# Antibody variants against an Actinomycetes biotin attachment protein

Target, biotin attachment protein: MSEIVVPKWGLTVEEVTILEWYKKPGDPVAADEPVCLVETDKVTQEIVSQVDGTVLELLAEDGDEVPIGQPIAKLGP

Starting Fv, numbered sequentially along each chain: VH: EVQLVQSGAEVKKPGASVKVSCKASGYTSTVHTIHWVRQAPGQGLEWIGGINRVIGIAKYRRKFQGRVTMTADTSTSTVYMELSSLRSEDTAVYYCTRLPRSIDDEGNDYWGQGTLVTVSS VL: DVQVTQSPSSLSASVGDRVTITCRSSQSIWSGRRINLLSWYLHKPGKAPQLLIYGISNRASGVPDRFSGSGSGTDFTLTISSLQPEDFATYYCLQRLKQLATFGQGTKVEIK

Every structure and binding effect here comes from computational prediction, not measurement.

## CDR-L3 and the VH loops

Problem: Does VL K98I make a better predicted binder?

Solution: No, it is about the same, and the parent stays. This CDR-L3 lysine touches target T17 and forms a salt bridge with target E39. Isoleucine rests on target G63 instead, while VL Q99 gains a hydrogen bond to target E65, perhaps offsetting the loss.

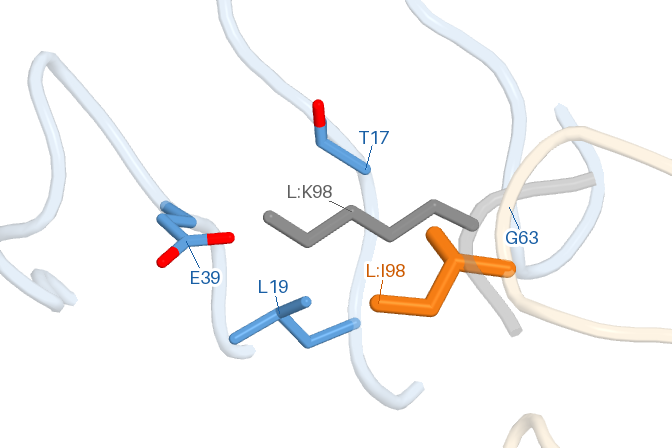
VL K98I, with the old side chain gray, the new one orange and target T17, L19, E39 and G63 blue. Dashes in these pictures mark polar contacts in a single prediction; the text follows the consensus of the predictions, so the two can differ.

Problem: How does predicted binding shift, if at all, with VH I55V?

Solution: It shifts downward. In CDR-H2, isoleucine lies against target L59 and Q70. Valine, one carbon shorter, may cover them less well, but the mutant's placement is too uncertain to tell.

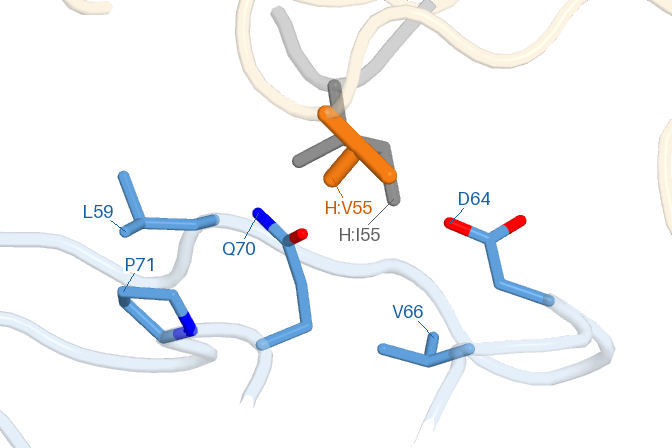
VH I55V near target L59, V66 and Q70.

Problem: Tighter or looser predicted binding after VL Q99T?

Solution: Tighter, and this becomes the parent. Glutamine in CDR-L3 contacts target G63 and D64, whereas threonine contacts target D64 and E65. The shorter side chain may help other loops settle: VH T33 gains a hydrogen bond to target D64 and VH K59 a salt bridge to target E15, although VH H32 releases target E57.

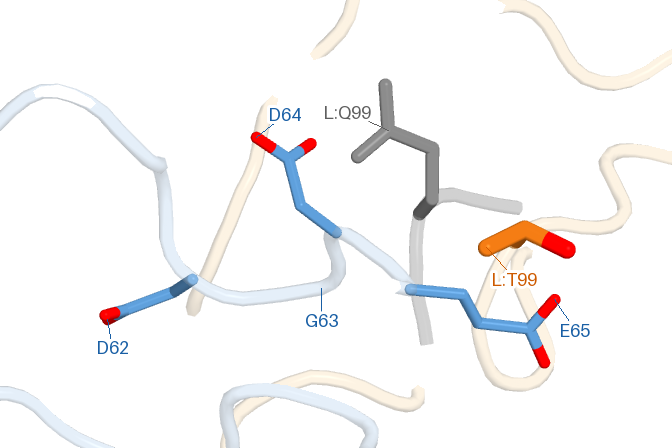
VL Q99T beside target G63, D64 and E65.

Problem: Does modelled binding rise after VL T99V?

Solution: No, it falls. Valine meets target G63 instead of D64 and E65, the binder shifts, and VH T33 loses its bond to target D64. Since the two side chains are similar in shape, threonine's hydroxyl probably suits this acidic stretch better than a methyl.

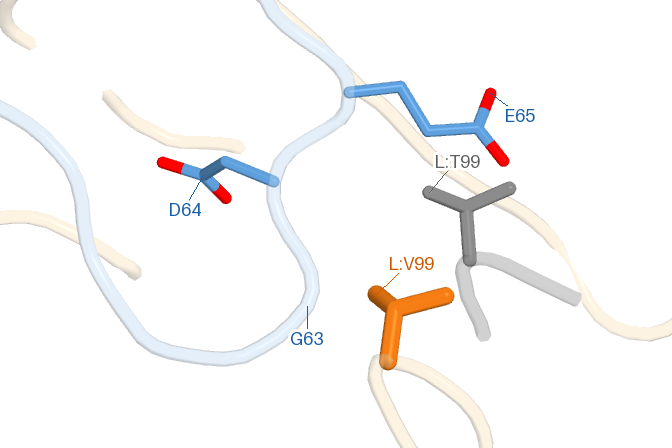
VL T99V beside target G63, D64 and E65.

Problem: What is the predicted consequence of VH T33S?

Solution: Enhanced binding, so the change is kept. In CDR-H1, threonine hydrogen-bonds to target D64 and, through its backbone, to target E61. Serine uses its side chain to bond to target E61. Removing the methyl may allow the accompanying shift, in which VH H32 regains target E57 and VH S102 bonds to the backbone of target W21.

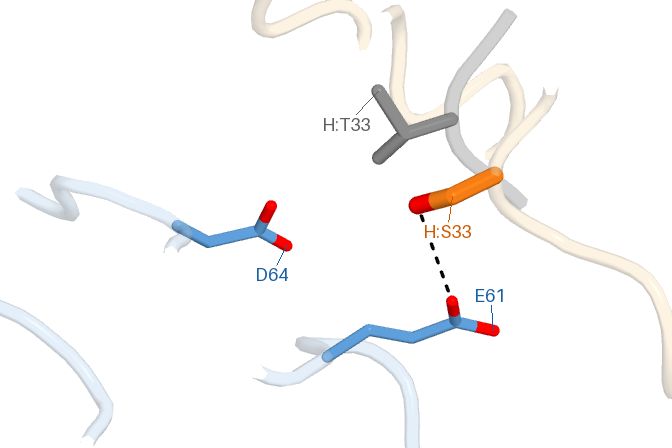
VH T33S with target E61 and D64.

## CDR-H2 and CDR-L1

Problem: Is the VH I55T mutant predicted to bind more strongly?

Solution: No, it appears to bind far more weakly. The parent's isoleucine sits against target L59 and A60, while threonine only grazes target L59 and Q70. Together with the valine mutant, this suggests that the patch needs a sufficiently large hydrophobic side chain.

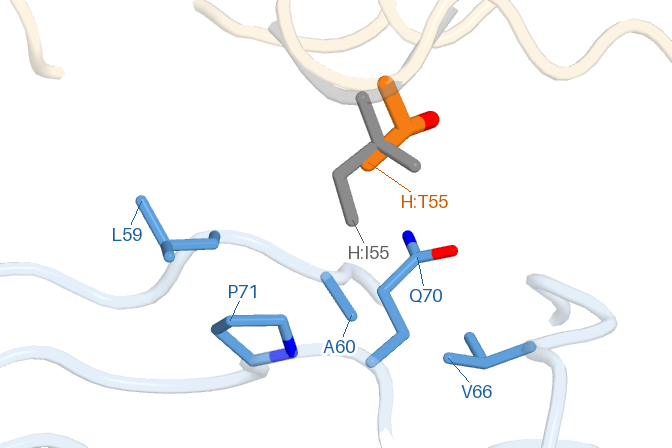
VH I55T near target L59, A60 and Q70.

Problem: Does VH K59D make a better predicted binder?

Solution: No, a far worse one. This CDR-H2 lysine touches target G63 and forms a salt bridge with target D64. Aspartate gives that up and places a negative charge near target E65, where repulsion is likely.

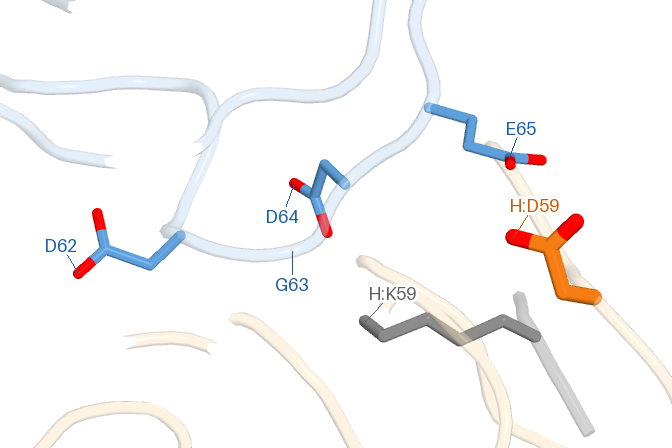
VH K59D beside target G63, D64 and E65.

Problem: Which way does computed binding move, if at all, with VL W30E?

Solution: It moves upward, and the change is carried forward. Neither side chain at this CDR-L1 position holds a consistent target contact in this comparison, so the contacts leave the gain unexplained.

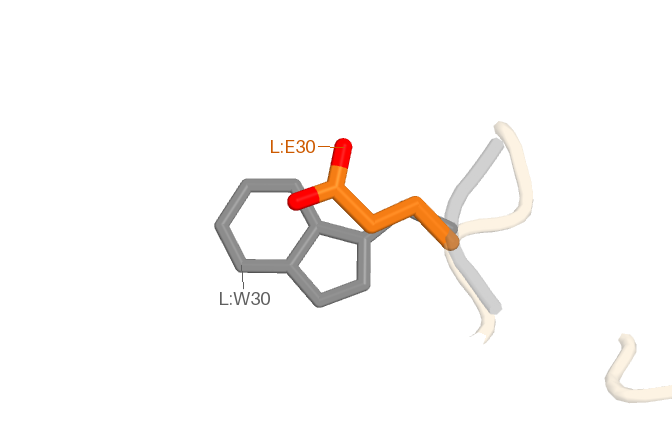
VL W30E, with no target residue close enough to draw.

Problem: Tighter or looser predicted binding after VH N52E?

Solution: Much looser. Asparagine in CDR-H2 hydrogen-bonds to target D64 and the backbone of target L59. Glutamate's charged side chain cannot donate such bonds and sits near target E61 and D64, which probably repel it. The binder shifts, and VH H32 loses its bonds to target E57 and L58.

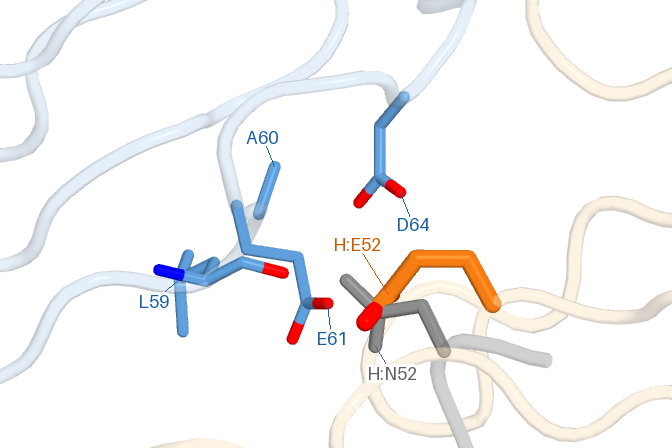
VH N52E among target L59, E61 and D64.

## CDR-L3 and CDR-H1

Problem: Does modelled binding rise after VL K98F?

Solution: No, it falls sharply. Phenylalanine exchanges the salt bridge to target E39 for contact with target T17, L19 and G63. Isoleucine loses that bridge harmlessly in the starting design, so the ring's bulk or the different parent may matter here.

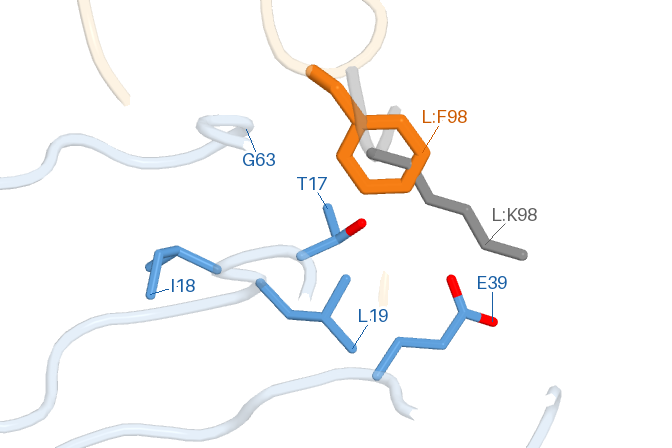
VL K98F near target T17, L19, E39 and G63.

Problem: What is the predicted consequence of VL T99Q?

Solution: Reduced binding. Threonine rests on target E65, while the restored glutamine touches target D64 and hydrogen-bonds to the target backbone at G63 and E65. However, the binder moves, separating VH H32 from target E57 and VH I55 from target A60. Those losses may outweigh the local gains.

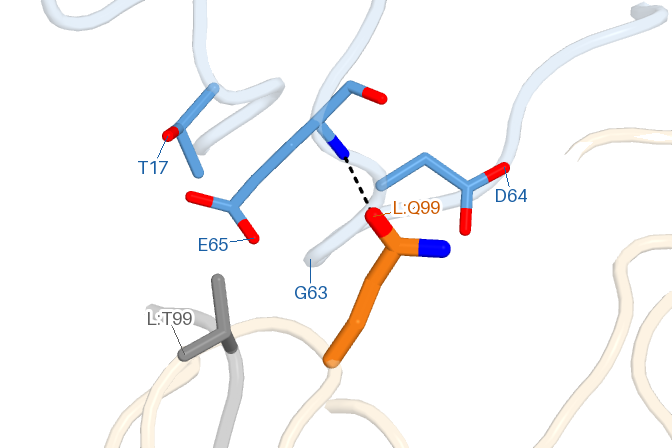
VL T99Q beside target G63, D64 and E65.

Problem: Is VH T30K + VL R96Y predicted to bind more strongly?

Solution: No, it appears to bind far more weakly. VH position 30, in CDR-H1, only brushes target E61 with either residue. In CDR-L3, arginine hydrogen-bonds to the backbone of target D62, whereas tyrosine finds no lasting contact, and the binder shifts. That lost bond is a plausible cause, but neither change is tested alone.

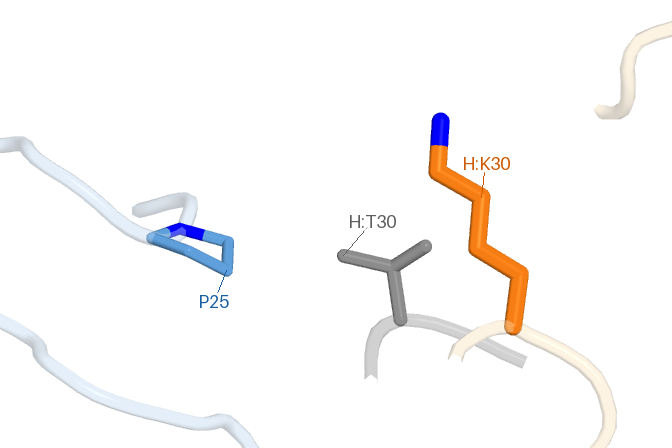
VH T30K near target P25.

## CDR-H3 and the VL loops

Problem: Does VH R101T + VL I35K make a better predicted binder?

Solution: Yes, and both changes enter the parent. In CDR-H3, threonine gives up arginine's salt bridge to target E61 and scarcely reaches the target. In CDR-L1, lysine keeps isoleucine's contact with target E20, adding a backbone hydrogen bond and a charge that may suit this glutamate. VH D105 also gains a salt bridge to target K24. Neither change can be credited separately.

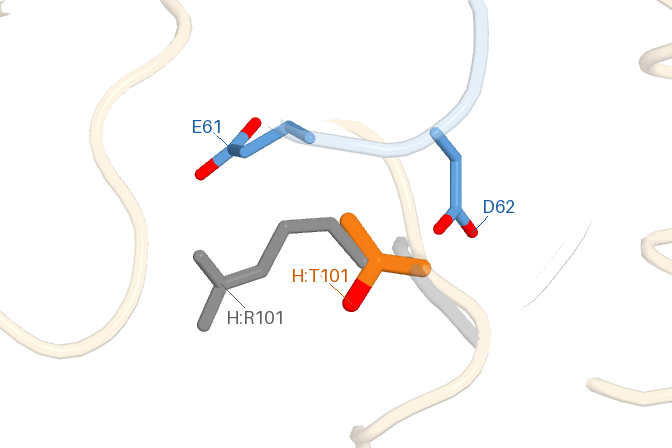
VH R101T with target E61 and D62.

Problem: How does predicted binding shift, if at all, with VH D105P + VL K98R?

Solution: It shifts far downward. Arginine preserves lysine's salt bridge to target E39, but proline removes the one between CDR-H3 and target K24 and may constrain the loop. Proline is the likelier cause, though arginine may contribute.

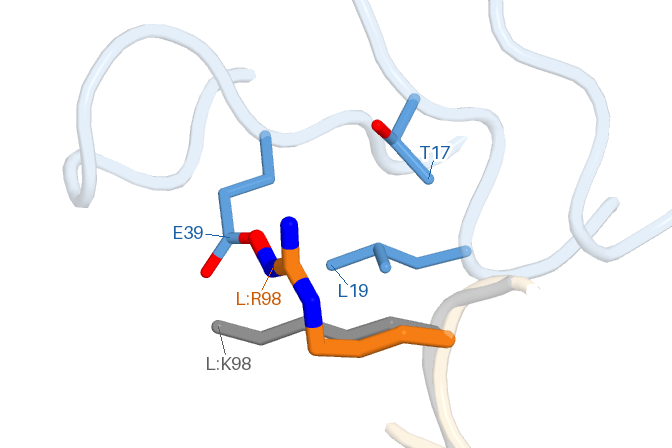
VL K98R near target T17, L19 and E39.

Problem: Tighter or looser predicted binding after VL K98F in the current parent?

Solution: Much looser again. The ring lies on target L19 in place of lysine's bridge to target E39, and VH K59 swaps its salt bridge from target D64 to E65. An aromatic side chain here seems to disturb other contacts.

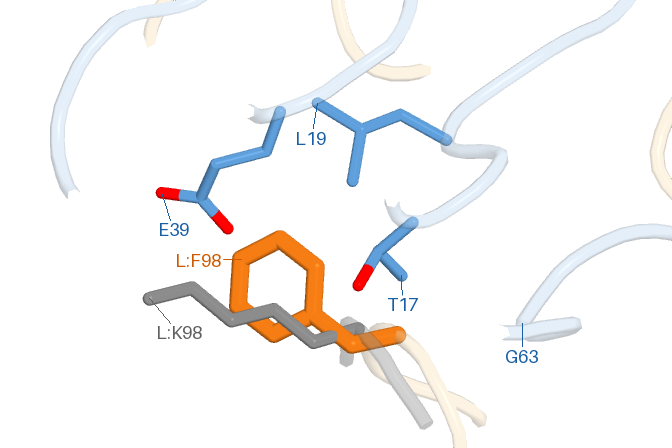
VL K98F with target T17, L19, E39 and G63.

Problem: Does modelled binding rise after VL R34D?

Solution: No, it falls. This CDR-L1 arginine leans on target E20 and Y22, and its backbone hydrogen-bonds to that glutamate. Aspartate hardly meets target E20, probably because it is both shorter and similarly charged.

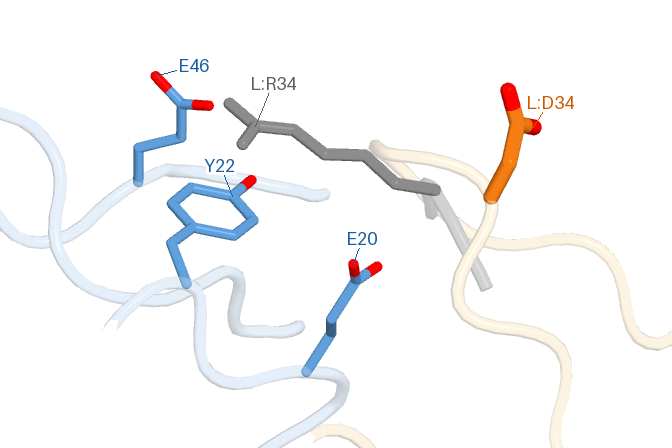
VL R34D near target E20, Y22 and E46.

Problem: What is the predicted consequence of VH D105P + VL E30V?

Solution: Greatly reduced binding. Proline again removes the salt bridge to target K24, which also loses contact with VH I103. VL E30 touches target L19 in this parent, while valine has no stable partner. Both proline mutants fare badly, implicating that change without isolating it.

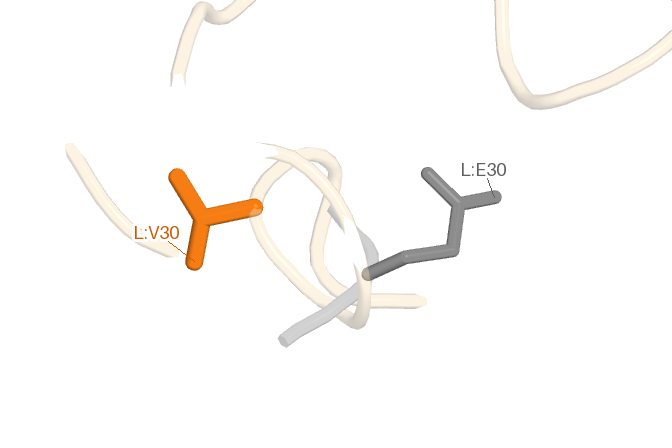
VL E30V, with the old binder laid onto the new pose and no target residue close enough to draw.

## The whole interface

The best design carries VH T33S + R101T and VL W30E + I35K + Q99T. It is predicted to bind far better than the start, with a confidently modelled interface.

Its sequence: VH: EVQLVQSGAEVKKPGASVKVSCKASGYTSTVHSIHWVRQAPGQGLEWIGGINRVIGIAKYRRKFQGRVTMTADTSTSTVYMELSSLRSEDTAVYYCTRLPTSIDDEGNDYWGQGTLVTVSS VL: DVQVTQSPSSLSASVGDRVTITCRSSQSIESGRRKNLLSWYLHKPGKAPQLLIYGISNRASGVPDRFSGSGSGTDFTLTISSLQPEDFATYYCLQRLKTLATFGQGTKVEIK

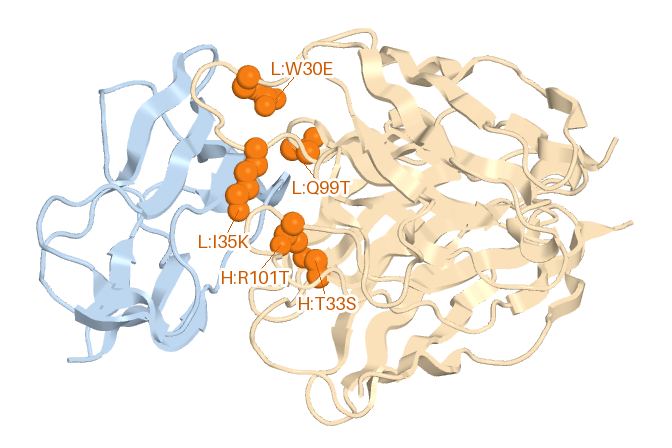
The final complex, with the target pale blue, the binder pale orange and side chains that differ from the start as orange spheres.

Along the target's acidic stretch from E57 to E65, the predictions favor hydrogen-bonding side chains at VH H32, S33, N52 and S102 and VL R96, a positive charge at VH K59, and a compact polar residue at VL T99. They also favor isoleucine's hydrophobic bulk at VH position 55, against target L59 and A60, while VH I103 covers target W21 and L58.

Around target E20 and E39, the favored design presents basic VL R33, R34, K35 and K98, and its acidic VH D105 pairs with target K24.

The predictions disfavor acids at VH positions 52 and 59 and VL position 34, smaller residues at VH position 55, phenylalanine at VL position 98, and valine or glutamine at VL position 99. VH D105P and VL R96Y also look worth avoiding, though that evidence comes only from paired changes.